An arginine on a loop of the target sits among five side chains of the starting antibody: three tyrosines, a tryptophan and a glutamate. The target is Protection of telomeres protein 1c (POT1C) from Arabidopsis thaliana, and the binder is an antibody Fv. All structures and outcomes here come from computational prediction, with nothing measured in the laboratory.

Target sequence: MAKKRDSPKLIKIKDAIKLINQEVSLIGIVLEQREPKQCRNNDWICTLRIIDDTYPSPGLTVNVYSRTLEQLPQIKNHDDMILFTRIKMQTFDSGKRVNAACSRWVSSFALFEGEDLILHADEDTSAVFVWDGTDAPPASILAK

Starting design: VH: QLQLQESGPGLVKPSETLSLTCTVSGDSISSSSYYWGWIRQPPGKGLEWIGTIYHSGSTYYNPSLKSRVTISVDTSKNQFSLKLSSVTAADTAVYYCARETTTDLMAGDYWFDYWGQGTLVTVSS VL: SYVLTQPPSVSVAPGQTARITCGGNNIGYKLVHWYQQPPGQAPVVVVYYDTERPSGIPERFSGSNSGNTATLTISRVEAGDEAVYYCQVWDESSDHYVFGGGTKLTVL

Modelled complex:
């Protein structure tokens, strides 16, 4: 008899775009990062465009929010990957467009550099974690 | 479909209170997704934000008008209202109500996506 | 208080490209929204979040924002584009919406 597990479930971007008003977890390659902006509530936003093997074009737009500029994802190069946990899929523009929101309360992200994806979280910083790339990310990372 | 309609007197005497109501139809003013604003435009001049209200009653006001402005909401009537006290000829303007929207509640940034047609209020003795 | 500066007017021939600027200190850190107000009508949003178009706004309307200048660009200008154009930001230091003074676009 199979036991129910409390584990994060990664889905592909092609499937995520159909799950409107739901929280999803997914991983993608960052193609674009727009310059950070300050919002009305004094939070910072940066907008990423990400892809995976199921959705290489046009990509998924993800708006990442943080309290400070320094807590936004620090994307270094084209082959950087980002794991999003519990981002909200949504429509806007009268239902014609889809994006995702990575909130600073319920969502998290982890950056992975190049083929040797080593990311660190330290005591005062972002949700960046070490992942060796051999299996799915640890459940503790995805639960964040 | 969403409609915003300004109503109230088109003529107000100096020193009195300008009072306008915006009636919202086709959507609920109680939605957590929206703020509701008043903007005015004196004849031949630009747009001036007056203030903004959330359905809970929380407000933001233009600092230059704050001492004279009250914005209130009546969720049971799907309406929000503007009162501007101690008016002078400088308060003659077209008054617009508008909805403020965002792509996400957590975005923290809003823009005015729907505007009423506006109502001219003239301050004259 | 935060100030947005727009040129009072811009004139272009039909079919040409109009560029309407909105100047402000570090406006590149702010999200800029643009409104079109045809004569005698209420404003209509044409660009939000610097670069995004609402549904129903033609692709020939576009926006950009960096440094101290945001720009609304209207390509292949038509006579129906004659209007006053306003930029708008939120000034988080004073909790206050700011509009630019408006730019009248004339199509000659």
């Amino acid at each position: 008899m199979a036991k129910k597990r409390d584990s994060p479930k990664l889905i592909k971007i092609k499937d995520a775009i159909k799950l409107i008003n739901q929280e999803v977890s997914l991983i993608g390659i960052v193609l674009e990062q727009r310059e950070p902006k300050q919002c009305r509530n004094n939070d910072w936003i940066c907008t990423l465009r990400i892809i995976d093997d199921t959705y290489p074009s046009p990509g998924l737009t993800v708006n990442v929010y943080s309290r400070t500029l320094e807590q936004l994802p620090q994307i270094k190069n084209h082959d950087d990957m980002i794991l999003f946990t519990r981002i909200k899929m949504q429509t806007f523009d009268s239902g014609k467009r889809v994006n995702a929101a990575c909130s600073r309360w319920v969502s998290s992200f982890a950056l992975f550099e190049g083929e040797d994806l080593i990311l660190h979280a330290d005591e005062d910083t972002s949700a960046v974690f070490v992942w060796d790339g051999t299996d799915a990310p640890p459940a503790s990372i995805l639960a964040k | 479909q969403l409609q915003l309609q300004e109503s109230g007197p088109g003529l107000v005497k100096p020193s009195e209170t300008l009072s306008l109501t915006c009636t919202v139809s086709g959507d609920s003013i109680s939605s957590s997704s929206y703020y509701w604003g008043w903007i005015r435009q004196p004849p031949g001049k630009g747009l001036e934000w007056i203030g903004t209200i959330y359905h809970s009653g929380s407000t933001y006001y233009n600092p230059s008008l704050k001492s004279r402005v009250t914005i209130s909401v009546d969720t049971s009537k799907n309406q929000f209202s503007l009162k501007l006290s101690s008016v002078t000829a400088a308060d003659t303007a077209v008054y617009y109500c508008a909805r403020e929207t965002t792509t996400d509640l957590m975005a923290g940034d809003y823009w005015f996506d729907y505007w009423g047609q506006g109502t001219l209020v003239t301050v004259s003795s | 208080s935060y100030v947005l500066t727009q040129p009072p007017s811009v004139s272009v021939a039909p079919g040409q490209t109009a560029r309407i600027t909105c100047g402000g200190n570090n406006i590149g850190y702010k999200l800029v929204h643009w409104y079109q107000q045809p004569p005698g009508q209420a404003p209509v949003v044409v660009v939000y979040y610097d670069t995004e178009r609402p549904s129903g706004i033609p692709e020939r309307f576009s926006g950009s924002n960096s440094g101290n200048t945001a720009t609304l660009t209207i390509s292949r200008v038509e006579a129906g584009d004659e209007a006053v154009y306003y930029c708008q930001v939120w000034d988080e230091s004073s909790d206050h919406y700011v509009f630019g003074g408006g730019t009248k676009l004339t199509v000659l």

Binder residues are marked HC or LC for the heavy or light chain, and unmarked residues, such as that arginine, R40, belong to the target. Numbering runs sequentially along each chain. Each candidate is built on and compared with the template, the best design so far.

## HC 52 and LC 53

HC T52 has no stable contact with the target, and LC R53 only grazes R97. What follows from T to M at HC position 52 together with R to Y at LC position 53?

The pair is predicted to diminish binding, so the template stays. The candidate cannot be placed reliably on the target, which leaves no contacts to explain the result.

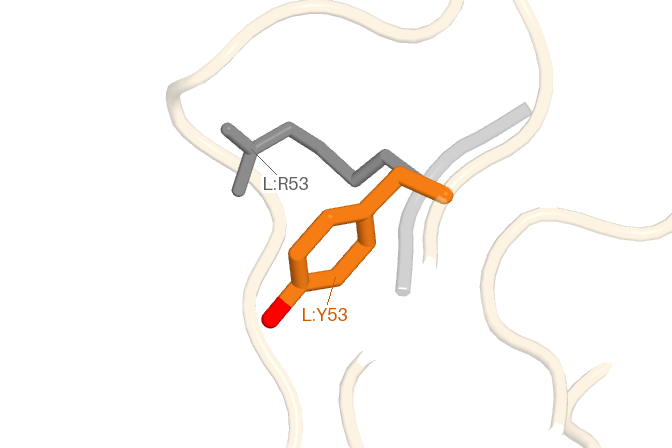
R to Y at LC position 53, with the old binder overlaid on the new pose, the old side chain gray and the new one orange; target residues, blue in close-ups, are too distant to appear. Only one of the repeated predictions is pictured each time, with dashes for its possible hydrogen bonds; the description keeps to bonds found in a majority of the models.

## HC 110 and LC 31

HC Y110 lies against R40, and LC L31 against K37. How does a candidate fare with Y to D at HC position 110 and L to F at LC position 31?

It is predicted to be damaging and is set aside, with no dependable bound structure. Aspartate may be a poor replacement for a ring beside R40, or phenylalanine may crowd K37, but the two effects cannot be separated.

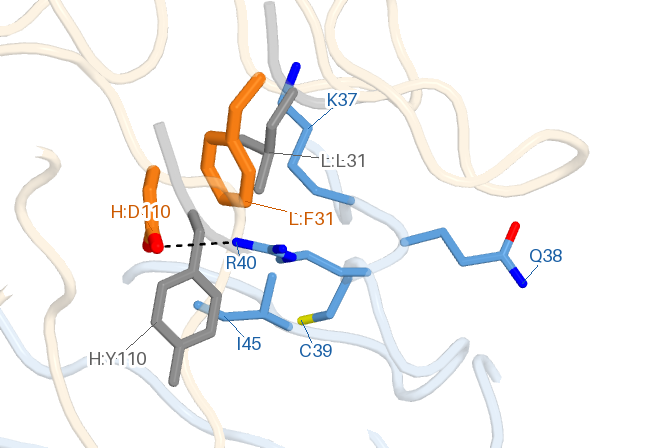
L to F at LC position 31 and Y to D at HC position 110, near target K37, Q38 and R40.

## HC 52 and HC 106

This candidate combines T to E at HC position 52 with M to W at HC position 106. The threonine has no regular partner, while the methionine rests on W105. What do an acid and a larger side chain do here?

They are predicted to boost binding, and both enter the template. HC E52 forms a salt bridge with R40, and HC W106 packs against K88. Meanwhile R40 loses its salt bridge to HC E100 and its backbone hydrogen bond to HC D109. A better placed charge or a broader packing surface could account for the gain.

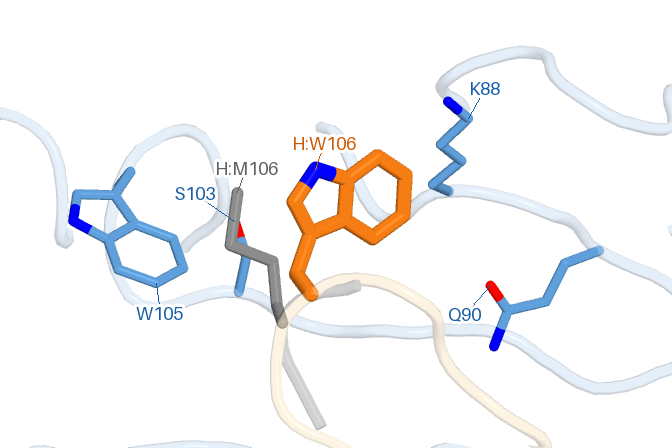
M to W at HC position 106, with target K88, Q90, S103 and W105.

## HC 52 and HC 110

R40 now pairs with HC E52 and packs against HC Y110. What if acid and ring trade places, through E to Y at HC position 52 and Y to E at HC position 110?

The exchange is predicted to diminish binding sharply and is dropped. No trustworthy pose emerges, but a reasonable inference is that R40 needs its partners in particular places, and having the same chemical groups nearby is not enough.

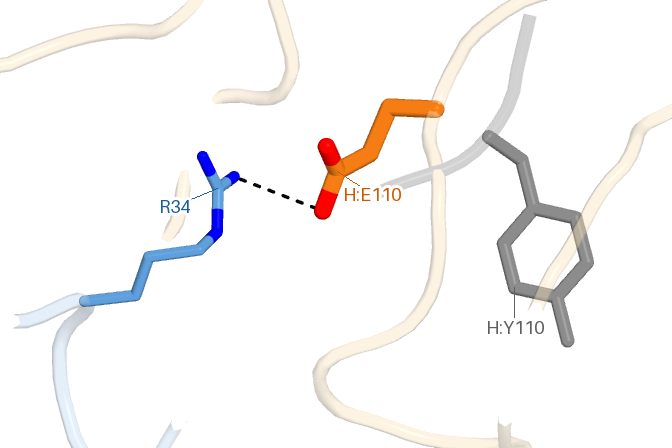
Y to E at HC position 110, with target R34 and the old binder overlaid on the new pose.

## LC 51 and LC 92

LC T51 hydrogen bonds to R34, and LC E92 leans on Q38. What comes of T to E at LC position 51 with E to S at LC position 92?

The combination is predicted to be advantageous and becomes the template. LC E51 packs against R34 and forms a salt bridge with it, while LC S92 hydrogen bonds to N42. Hydrogen bonds involving backbone also link HC D109 to R40 and LC N65 to K37. Both side chains seem to suit their polar neighbours, though neither can take sole credit.

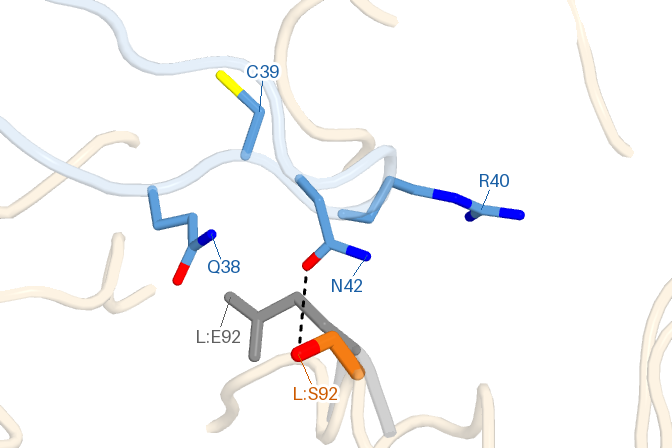
E to S at LC position 92, with target Q38, C39, R40 and N42.

## LC 49

In this template LC Y49 merely brushes I45 and Y65. Does Y to V at LC position 49 make a difference?

The substitution is predicted to be damaging, so tyrosine remains. Valine holds no lasting contact, and the third HC loop rearranges. It gains contacts with Q90, A101 and D43, but loses hydrogen bonds to N63 and R40 and the packing of HC A107 on Y65. The tyrosine may help position that loop.

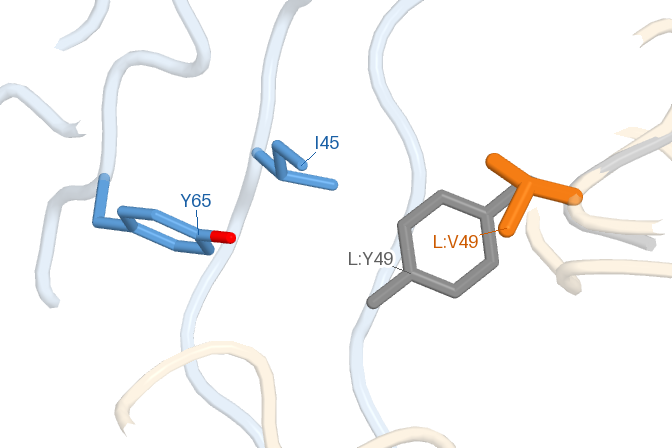
Y to V at LC position 49, with target I45 and Y65.

## Glutamine at HC 105

HC L105 sits in that same loop without a consistent target partner. What does the polar substitution L to Q at HC position 105 bring?

It is predicted to be tolerated, with no real gain, and the template is unchanged. Glutamine finds no partner either. New packing elsewhere, on R104 and K96, may offset the hydrogen bonds that HC D104 loses to N63 and Q90.

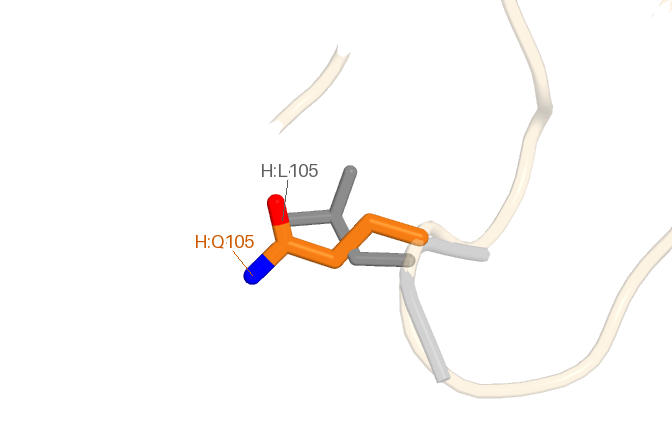
L to Q at HC position 105, with no target residue near enough to draw.

## Methionine at HC 105

And if the same unengaged leucine gives way to a longer nonpolar side chain, with L to M at HC position 105?

Predicted binding is about the same, and leucine stays. Methionine just skims Q90. Its neighbours add packing on A101, V106 and D43 while giving up hydrogen bonds to Q90 and R40, apparently an even trade.

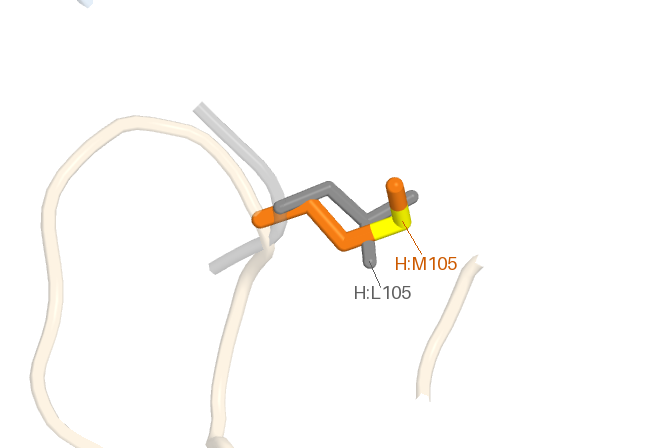
L to M at HC position 105, with no target residue within drawing range.

## Glutamate at HC 105

HC L105 still lacks a stable contact. How does a negative charge fare, with L to E at HC position 105?

This substitution is predicted to boost binding and is carried forward. HC E105 lies along K88 and forms a salt bridge with it. Among other shifts in the loop, HC G108 replaces HC D109 in bonding to the backbone of R40. Since glutamine is similar in shape and brings no gain, charge is the likely reason.

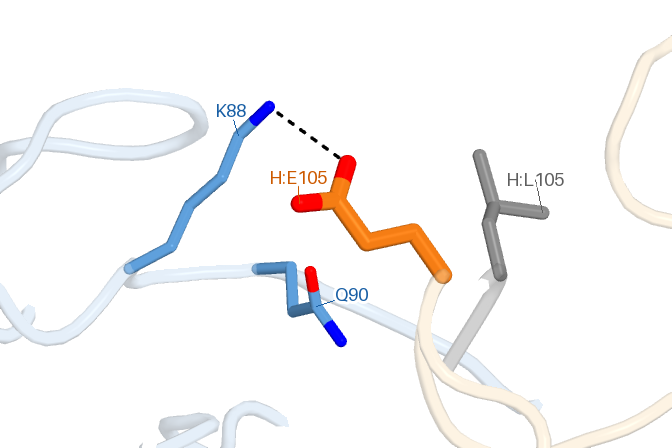
L to E at HC position 105, with target K88 and Q90.

## LC 90

LC W90 packs against R40 and hydrogen bonds to its backbone. What happens beside this positive residue with W to E at LC position 90?

The change is predicted to be severely damaging, and tryptophan is kept. The candidate has no reliable pose to inspect. Glutamate offers neither the broad ring nor the hydrogen bond donor of tryptophan, and its charge probably cannot compensate.

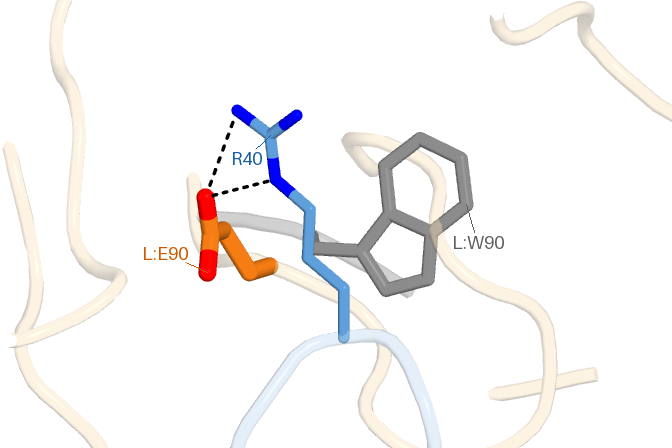
W to E at LC position 90, with target R40.

## LC 52

LC E52 rests on R34 and forms salt bridges with both R34 and R97. What is the effect of shortening it by one carbon, with E to D at LC position 52?

The shorter acid is predicted to be advantageous and joins the template. LC D52 keeps only the salt bridge with R34, so the contacts do not explain the gain. Possibly a less flexible side chain costs less to hold in place.

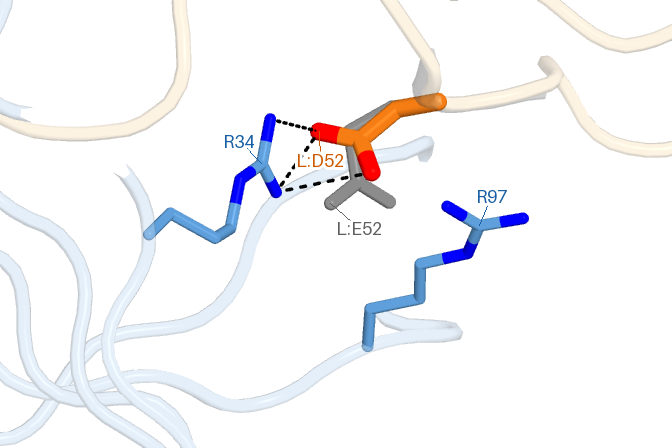
E to D at LC position 52, with target R34 and R97.

## HC 107 and LC 50

HC A107 scarcely reaches Y65, and LC D50 has a salt bridge with K37. What if both grow, through A to L at HC position 107 and D to E at LC position 50?

Together they are predicted to diminish binding, and neither is kept. HC L107 packs against Y65, S103 and W105, and LC E50 retains the salt bridge. However, HC W106 loses its packing on S103 and W105, and HC E105 its salt bridge with K88. The leucine may displace useful neighbours, although the LC substitution could also contribute.

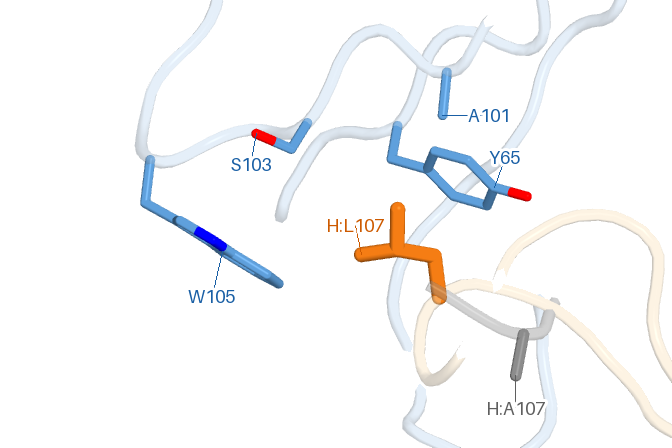
A to L at HC position 107, with target Y65, A101, S103 and W105.

## LC 51

LC E51 meets R34 through packing and a salt bridge. How does the interface respond to E to W at LC position 51?

Tryptophan is predicted to be tolerated without improving matters, so glutamate stays. The ring spreads over R34 and K37, while LC Y49 and LC N65 lose backbone hydrogen bonds and HC R99 gains a bond to S94. Broad packing seems able to stand in for charge here.

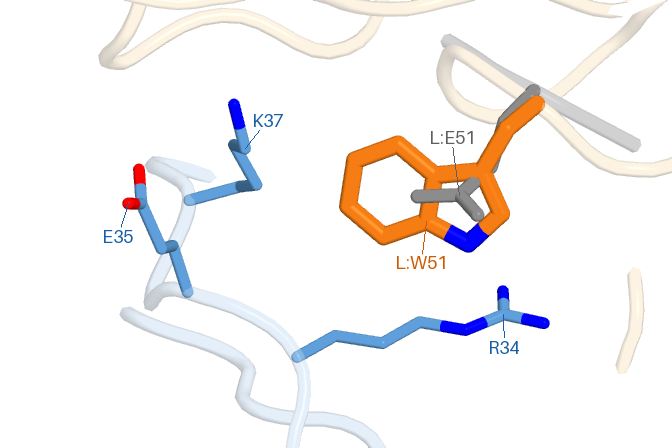
E to W at LC position 51, with target R34, E35 and K37.

## HC 104 and LC 48

HC D104 hydrogen bonds to N63 and Y65 and packs against Y65, Q90 and A101. The framework residue LC Y48 hydrogen bonds to R97. What results from D to H at HC position 104 with Y to E at LC position 48?

The pair is predicted to diminish binding greatly, and the template stands. HC H104 still bonds to N63 and Y65, and LC E48 forms a salt bridge with R97, so their own contacts hardly explain the drop. Losses elsewhere may matter: HC T103 with N63, HC W106 with S103, and LC N65 with K37.

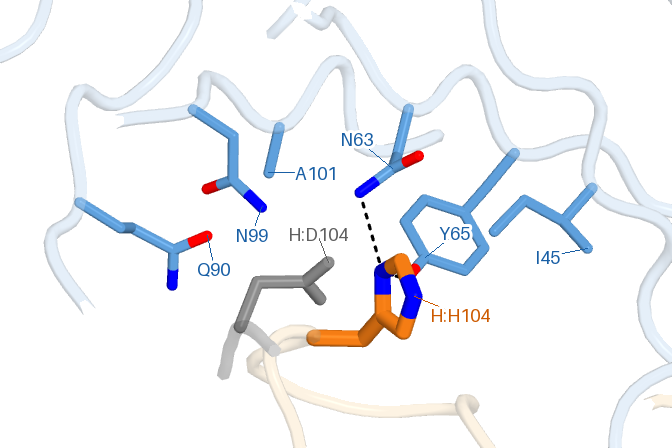
D to H at HC position 104, with target residues including I45, N63, Y65 and Q90.

## The design and its target

The best design is the candidate that introduces aspartate at LC position 52, and it is predicted to bind far better than the start. It carries HC E52, HC E105 and HC W106, along with LC E51, LC D52 and LC S92.

Its sequence: VH: QLQLQESGPGLVKPSETLSLTCTVSGDSISSSSYYWGWIRQPPGKGLEWIGEIYHSGSTYYNPSLKSRVTISVDTSKNQFSLKLSSVTAADTAVYYCARETTTDEWAGDYWFDYWGQGTLVTVSS VL: SYVLTQPPSVSVAPGQTARITCGGNNIGYKLVHWYQQPPGQAPVVVVYYDEDRPSGIPERFSGSNSGNTATLTISRVEAGDEAVYYCQVWDSSSDHYVFGGGTKLTVL

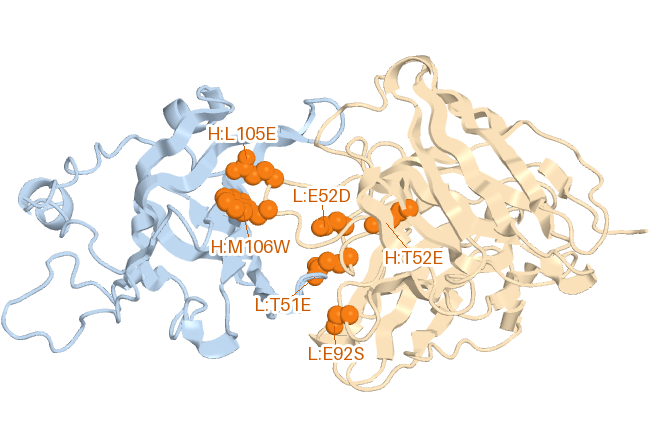
The whole final complex, with the target pale blue, the binder pale orange and side chains that differ from the start as orange spheres.

The predictions favor acids placed to meet the target's basic residues: HC 52 for R40, HC 105 for K88, LC 50 for K37 and a short aspartate at LC 52 for R34. LC 51 accepts either glutamate or tryptophan. Around R40 they also favor keeping the aromatic side chains, most clearly LC W90, with HC Y110 and LC Y97 alongside it. In the best design, HC W106 covers Y65, S103 and W105, while HC T103, HC D104 and LC S92 supply hydrogen bonds.

The predictions argue against replacing the rings beside R40 with acids, or shrinking LC Y49 to valine. Enlarging HC A107 or LC D50 and replacing HC D104 or LC Y48 also look unfavorable, though that evidence comes only from paired substitutions.